Tuning an antibody Fv against a bacterial YgjP-like protein

The starting design is an antibody Fv that lays its long CDR-H3 loop across a bacterial YgjP-like metallopeptidase domain-containing protein. The loop follows a target strand, covers a hydrophobic patch and reaches an acidic helix, while VL meets the neighboring surface. All structures here are models, and every statement about binding is a prediction drawn from them, not a measurement.

Target: MAWALRLRVNPKIIRVQEMRRKWGSCSSSGIVTLALDLMEQDDSFQDYVIVHELLHLRFPTHGKMFKALMTAHVPGWRKHDINR

Starting design: VH: QVQLVESGGGVVQPGRSLRLSCAASGFTFSDNNMHWVRQAPGKGLEWVAVMKNDGGKKDYVDSVKGRFTISRDNSKNTLYLQMNRLRAEDTAVYYCARERPLRGVVVTNKVNRGLDVWGQGTTVTVSS VL: DIQMTQSPSSLSASVGDRVTITCRASQGISKFLGWYQQKPGKAPKRLIYAASRLQSGVPSRFSGSGSGTEFTLTISSVQPEDFVTYYCLQVYSTRFTFGGGTKVEIK

Folding the sequences together gives this model.
Amino acid sequence: MAWALRLRVNPKIIRVQEMRRKWGSCSSSGIVTLALDLMEQDDSFQDYVIVHELLHLRFPTHGKMFKALMTAHVPGWRKHDINR
Amino acid sequence: QVQLVESGGGVVQPGRSLRLSCAASGFTFSDNNMHWVRQAPGKGLEWVAVMKNDGGKKDYVDSVKGRFTISRDNSKNTLYLQMNRLRAEDTAVYYCARERPLRGVVVTNKVNRGLDVWGQGTTVTVSS
Amino acid sequence: DIQMTQSPSSLSASVGDRVTITCRASQGISKFLGWYQQKPGKAPKRLIYAASRLQSGVPSRFSGSGSGTEFTLTISSVQPEDFVTYYCLQVYSTRFTFGGGTKVEIK
Repeated sequence: MAWALRLRVNPKIIRVQEMRRKWGSCSSSGIVTLALDLMEQDDSFQDYVIVHELLHLRFPTHGKMFKALMTAHVPGWRKHDINR
Repeated sequence: QVQLVESGGGVVQPGRSLRLSCAASGFTFSDNNMHWVRQAPGKGLEWVAVMKNDGGKKDYVDSVKGRFTISRDNSKNTLYLQMNRLRAEDTAVYYCARERPLRGVVVTNKVNRGLDVWGQGTTVTVSS
Repeated sequence: DIQMTQSPSSLSASVGDRVTITCRASQGISKFLGWYQQKPGKAPKRLIYAASRLQSGVPSRFSGSGSGTEFTLTISSVQPEDFVTYYCLQVYSTRFTFGGGTKVEIK
């Protein structure tokens, strides 16, 4: 099942390109960009990055609702977010 | 651990049929595009067929169209290649291989990055 | 279909040599090209994806370059285990195409 449907978000564009400092980004205009190297990462890390960026379509900051949805959809997600 | 294991190869006469299987483990099979690649004795690699994860779109190299059918059973984590009307030039080692797209998203640009996991192959010999 | 012309078909080198293998595509394929290594009796293994990205676990002496129609695999200092066969693969279209292969032989 597509993540956008499960999270009830409507990205305008989801694209893959080379990114040097980030695994993904989400613009205010609804463009989600994912790093090309993400495709070499394990499934749990891919899910983490994809859900993280898609949730920014609705929750610009890492507040309580953002974190609750991360926990619900990507159990154990905090292991990927150390030192942040 | 990610693994692909082919089976079903053998020696058959021209005009006969074989069905190859590729058992997958260690990853979510249904999320992945799956390919067959073959290598005739002493020759290079030849791409044969793809079975996409997006509603089962298929494509084949021209030399096997109408004779070979790729299919998958996601409940069994198994890819198949039905090979009918076999010819001597179909003699090869047949590999299955995985093409891994991003999980759970549809992207707007091309992201094909090739075949990251391969099985060890199964040998098909077509001889009169 | 997109044809891949790989050259040379074979080459001889000594341990420590710099080795260069090229592939040319019959049309532009952007960076949708991979390089694969095959040892005798074994399945191929991916070395390079997206023309220049090193697969995890592949030694840094391997590198790839190119975009569009011309692509190069370079081995900066060939090692005894590198005397095997190499293939490029275009993944631009749904119908993938391998180059003809390059056998790297010890001199």

Numbering is sequential along each chain. Antibody residues carry a VH or VL label, and unlabelled residues belong to the target.

The first design combines VH N109Y with VL Y49D. VH Asn109 rests against Arg15 and hydrogen bonds to the Val16 backbone, while the framework residue VL Tyr49 touches Glu40. Predicted affinity falls sharply, and no reliable pose emerges. Tyrosine may not fit along the strand, and aspartate may repel Glu40.

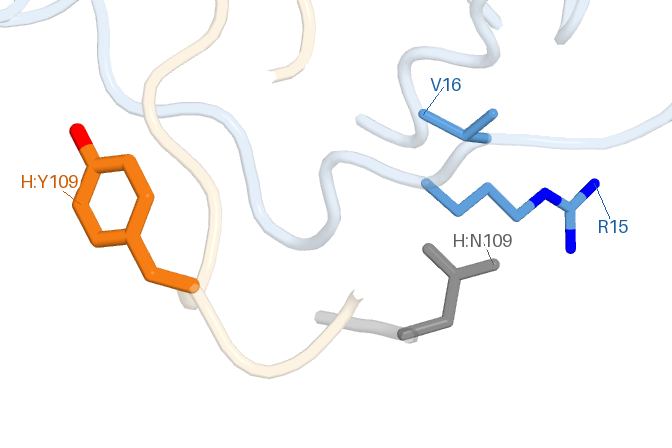
VH N109Y overlaid on the earlier pose, with the old side chain gray, the new one orange and target residues Arg15 and Val16 blue. Each close-up shows one of several predicted models, with close polar atoms joined by dashes; some don't hold up in repeat predictions, and the text doesn't count them.

Another design pairs VH V106L, at a position that only grazes Ile14, with VH N109V, again replacing the asparagine beside Arg15 and Val16. The result is a steep fall in predicted affinity, with no dependable pose. Valine's side chain cannot hydrogen bond to the strand, a plausible cause, though the leucine may contribute.

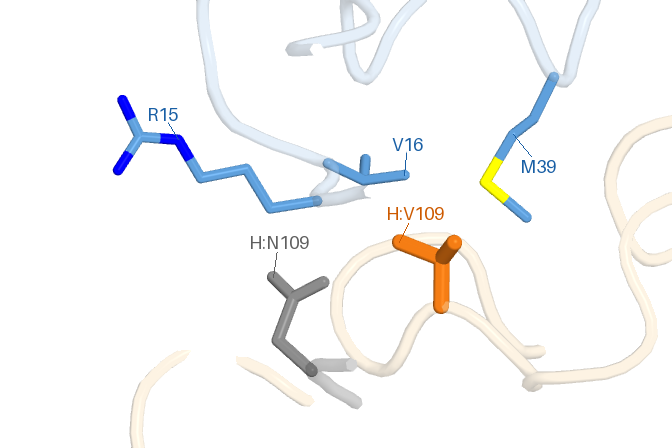
VH N109V overlaid on the earlier pose, near Arg15, Val16 and Met39.

VH R100L replaces a CDR-H3 arginine that forms a salt bridge with Asp43 and hydrogen bonds to the Gln41 backbone. Predicted affinity falls a long way. The Fv cannot be placed with confidence, probably because leucine supplies neither polar interaction.

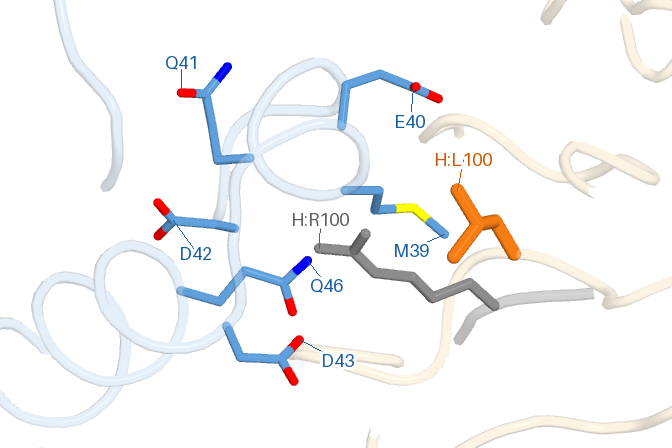
VH R100L overlaid on the earlier pose, near Gln41 and Asp43.

Next come VH V111I and VL R53Y. The valine sits against Val16 and Met39, and the CDR-L2 arginine pairs with Asp37. Predicted affinity rises, and this becomes the working design. VH Ile111 now meets Leu36, and VL Tyr53 covers Glu18, Leu36 and Asp37, while VH Arg113 lets go of Leu36 and Met39. Better nonpolar packing around Leu36 may explain the pair's gain.

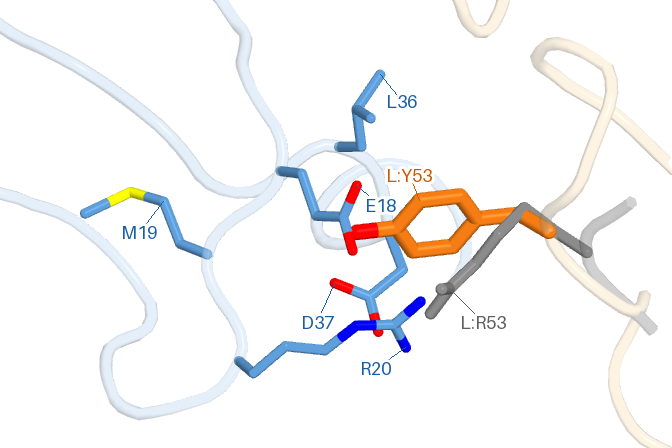
VL R53Y beside Glu18, Leu36 and Asp37.

On that background, VH R113T, VH D116S and VL T94S arrive together. VH Asp116 lies near the similarly charged Glu40, while neither VH Arg113 nor VL Thr94 in CDR-L3 holds a stable contact. Again predicted affinity rises, and all three join the working design. VH Thr113 touches Met39 and hydrogen bonds to Glu40, VH Ser116 only brushes Glu40, and VL Ser94 stays unengaged. The new bond and reduced repulsion are both likely contributors.

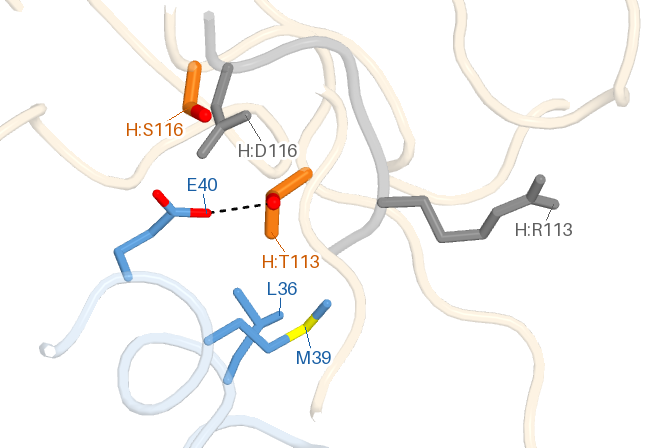
VH R113T and VH D116S near Met39 and Glu40.

VH S116N enlarges the serine at the fringe of Glu40. Predicted affinity is essentially unchanged, so serine stays. Asparagine makes equally little contact, suggesting that either neutral side chain will do here.

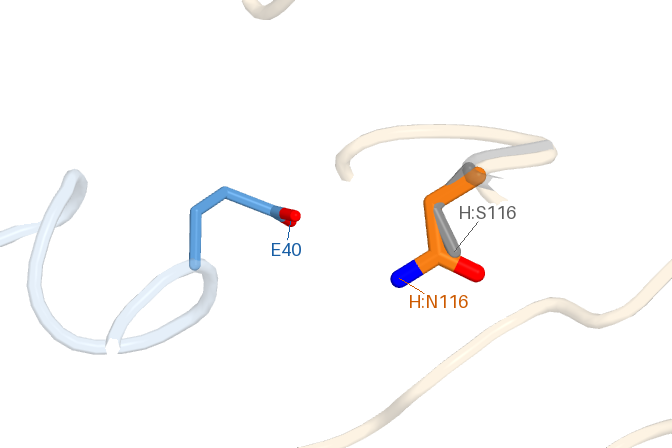
VH S116N beside Glu40.

The next design joins VH G104A to VL Y53L. The glycine shares a backbone hydrogen bond with Trp3, and the tyrosine lies over Glu18, Leu36 and Asp37. Predicted affinity falls steeply. Alanine keeps the bond and adds packing against Trp3, but leucine misses Asp37, and VH Val107 slips off Arg15. Lost packing and a strained loop could both matter.

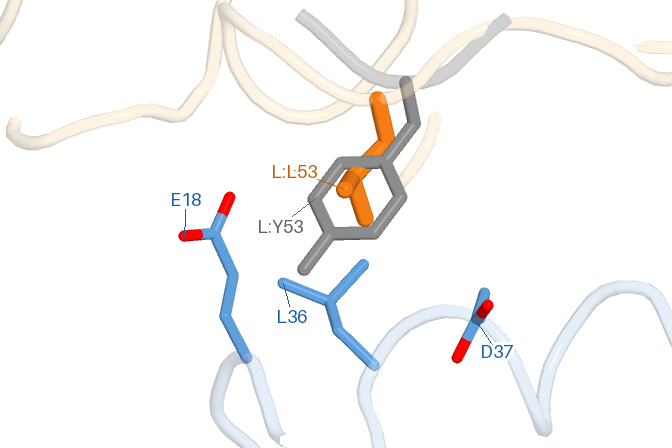
VL Y53L among Glu18, Leu36 and Asp37.

VH R100Y and VH L102T change the arginine that holds Gln41 and Asp43 and the leucine nestled against Leu38, Met39 and Gln46. A large fall in predicted affinity follows. Tyrosine hydrogen bonds to Asp43 and Gln46 but cannot form the salt bridge, and threonine retains only Met39. The new bonds apparently do not repay the lost charge and hydrophobic contact.

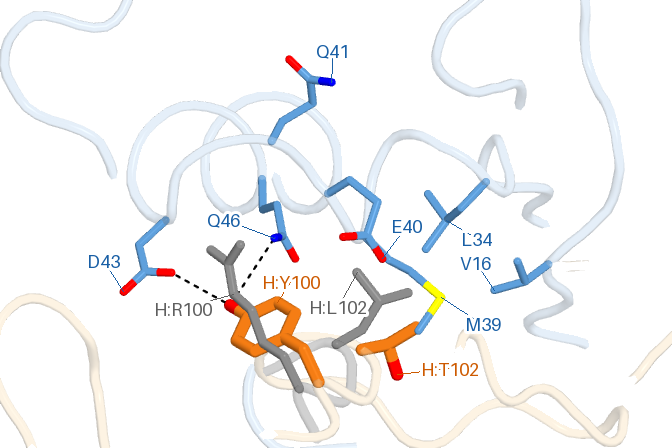
VH R100Y and VH L102T near Met39, Asp43 and Gln46.

A triple substitution brings VH L102W, VH V105S and VH T113Y. The leucine touches Leu38, Met39 and Gln46, the valine Ile14 and Ile50, and the threonine Met39 and Glu40. Predicted affinity falls heavily, leaving no trustworthy pose to inspect. The large rings may crowd the surface around Met39, and serine is probably a poor partner for two isoleucines.

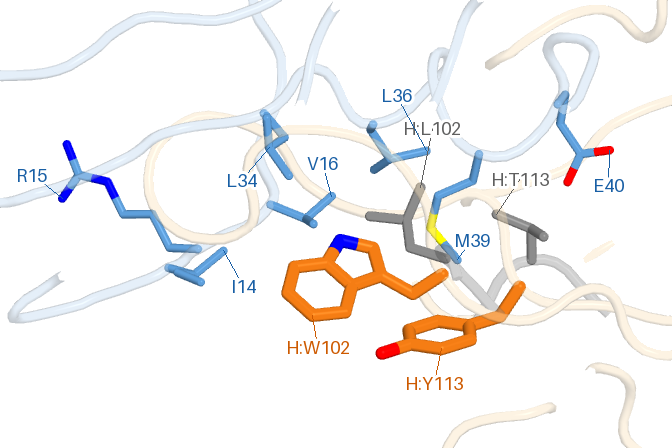
VH L102W and VH T113Y overlaid on the earlier pose, near Leu34, Met39 and Glu40.

VH G104P puts a rigid ring in place of the glycine bonded to Trp3. Here predicted affinity falls sharply. The backbone bond survives, but VH Leu102 loses Gln46, VH Val107 loses Arg15, and VH Asp31 approaches the like-charged Asp43. Together with the alanine design, this suggests that the loop benefits from glycine's backbone freedom.

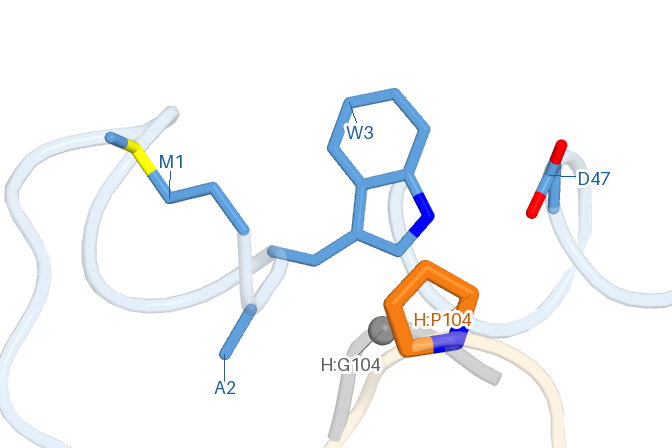
VH G104P near Met1, Ala2 and Trp3.

VL Y53L now appears alone, replacing the ring that spans Glu18, Leu36 and Asp37. Predicted affinity falls. Leucine keeps Glu18 and Leu36 but not Asp37, so tyrosine's broader face seems useful. The drop is smaller than when VH G104A came with it, implying that the alanine carries its own cost.

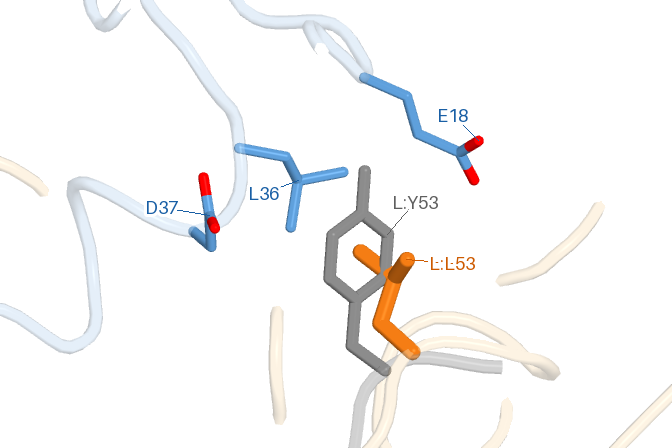
VL Y53L beside Glu18, Leu36 and Asp37.

VH L102R introduces a charge where leucine meets Leu38, Met39 and Gln46. This brings a fall in predicted affinity. Arginine holds only Met39, and VH Val107 loses Arg15. Despite the acids nearby, this spot appears to prefer a medium-sized hydrophobic side chain.

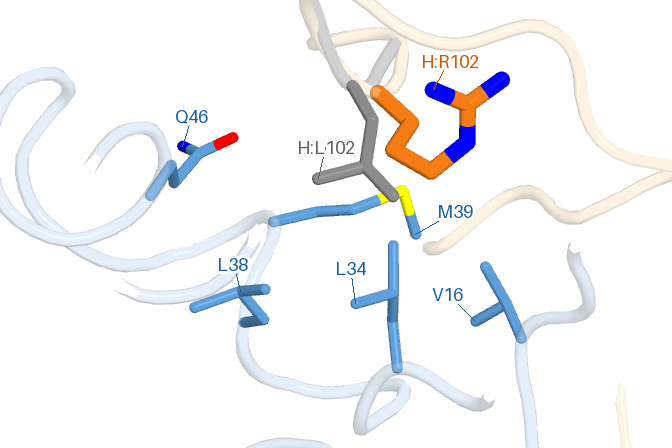
VH L102R near Leu38, Met39 and Gln46.

VH R103K comes with VL Y53R. VH Arg103 forms salt bridges with Asp43 and Asp47, while VL Tyr53 covers Glu18, Leu36 and Asp37. Predicted affinity falls far below that of the working design. VL Arg53 regains its Asp37 bridge, but the lysine only skims the acidic helix. Charge alone may be insufficient there, since arginine's broad, forked tip is better shaped to span two carboxylates.

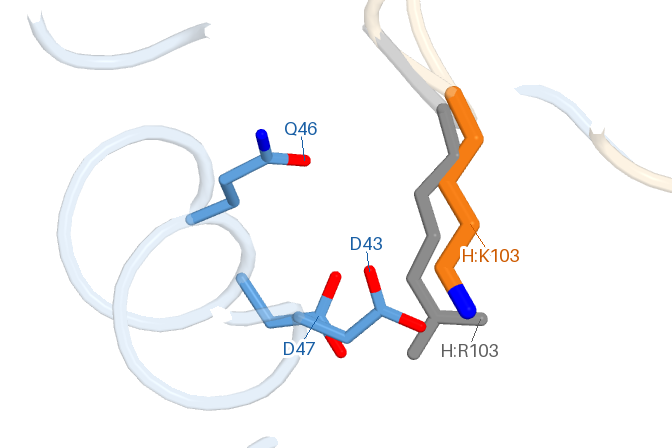
VH R103K facing Asp43, Gln46 and Asp47.

VH V105I and VH T113G alter the valine against Ile14 and Ile50 and the threonine that engages Met39 and Glu40. The fall in predicted affinity is large. Isoleucine keeps both partners and adds Trp3, whereas glycine loses the Glu40 bond and scarcely reaches Met39. The missing threonine is the likelier cause, although crowding by isoleucine remains possible.

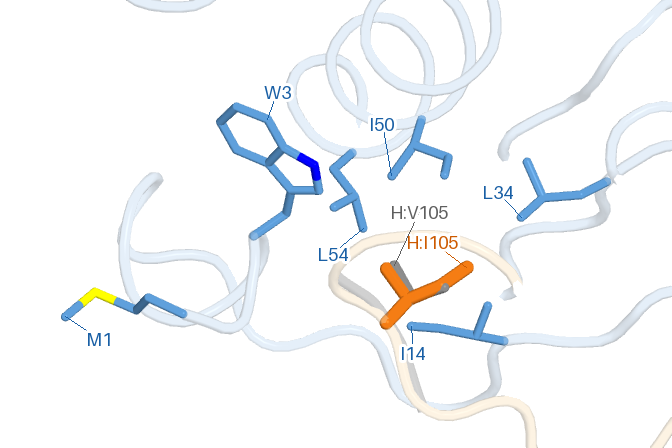
VH V105I among Trp3, Ile14 and Ile50.

VL F32I changes a CDR-L1 phenylalanine that has no persistent contact with the target. Predicted affinity rises, and the substitution enters the working design. Isoleucine makes no lasting contact either, so the contacts do not explain the gain.

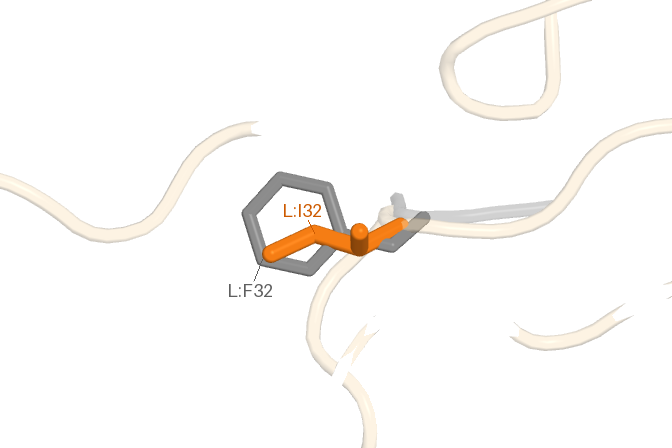
VL F32I, with no target residue close enough to draw.

VH I111V and VL Y53R restore two starting residues. At this stage the isoleucine touches Val16, Leu36 and Met39, and the tyrosine Leu36 and Asp37. Predicted affinity falls. Arginine forms salt bridges with Glu18 and Asp37, yet both positions lose Leu36, as does VL Tyr49. Covering that leucine seems worth more than the added charge pairs.

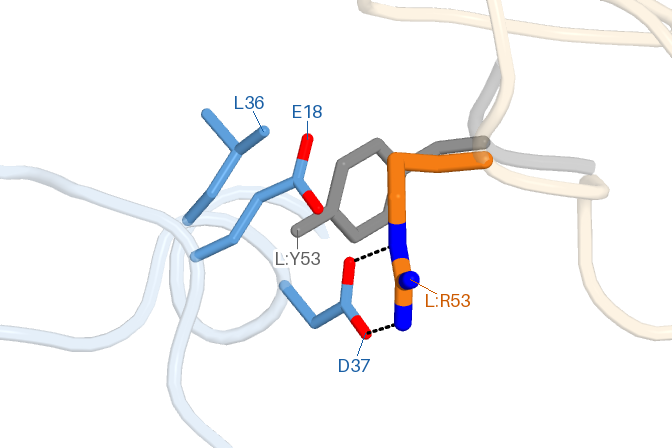
VL Y53R beside Glu18, Leu36 and Asp37.

VH R103G with VL Y53R replaces the arginine bridging Asp43 and Asp47 and the tyrosine over Leu36 and Asp37. Predicted affinity falls steeply. VL Arg53 pairs with Glu18 and Asp37 and this time reaches Leu36, but glycine gives up both bridges to the helix. As with lysine, losing VH Arg103 probably dominates, though neither design isolates it.

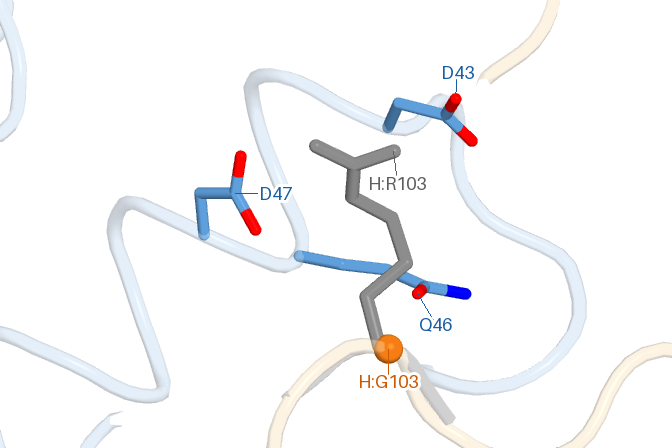
VH R103G facing Asp43, Gln46 and Asp47.

VH V107A trims the valine lying against Arg15 and Val16. Predicted affinity falls sharply, and the model finds no convincing pose. Valine's branched side chain probably helps seat the loop on the strand, both by packing and by favoring an extended backbone.

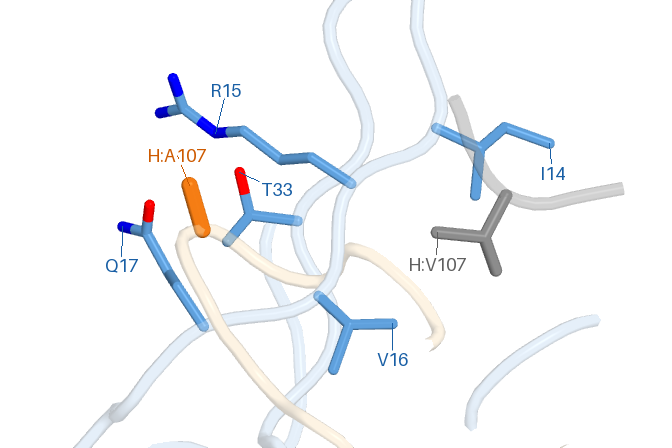
VH V107A overlaid on the earlier pose, near Ile14, Arg15 and Val16.

The best design overall carries VH V111I, VH R113T, VH D116S, VL F32I, VL R53Y and VL T94S. Its predicted affinity is far above the start, and its interface is modelled with confidence.

Final design: VH: QVQLVESGGGVVQPGRSLRLSCAASGFTFSDNNMHWVRQAPGKGLEWVAVMKNDGGKKDYVDSVKGRFTISRDNSKNTLYLQMNRLRAEDTAVYYCARERPLRGVVVTNKINTGLSVWGQGTTVTVSS VL: DIQMTQSPSSLSASVGDRVTITCRASQGISKILGWYQQKPGKAPKRLIYAASYLQSGVPSRFSGSGSGTEFTLTISSVQPEDFVTYYCLQVYSSRFTFGGGTKVEIK

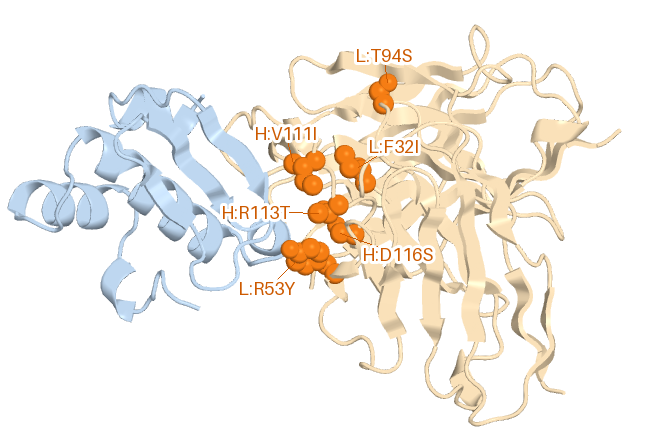
The final complex, with the target pale blue, the Fv pale orange and side chains that differ from the start as orange spheres.

The predictions favor a binder that matches each part of this surface in kind. At the acidic helix, that means VH Arg100 and VH Arg103 pairing with Asp43, the latter also with Asp47. Along the strand from Ile13 to Val16, it means packing from VH Val107 and hydrogen bonds from VH Thr108 and VH Asn109, with a flexible VH Gly104 beside Trp3. The hydrophobic surface of Ile14, Leu36, Leu38, Met39 and Ile50 suits the medium aliphatic side chains of VH Leu102, VH Val105 and VH Ile111, joined by the ring of VL Tyr53 over Leu36. Around Glu40, the favored arrangement is a small hydrogen bonding VH Thr113, a neutral residue at VH position 116, and the framework's VL Arg46 and VL Tyr49.

The same predictions argue against acids near Glu40, shrinking or reshaping the side chains on the strand, stiffening the loop at its glycine, and trading hydrophobic contacts for polar or charged ones. Several of these preferences rest on substitutions made together, so they are firmer as a pattern than as rules for single positions.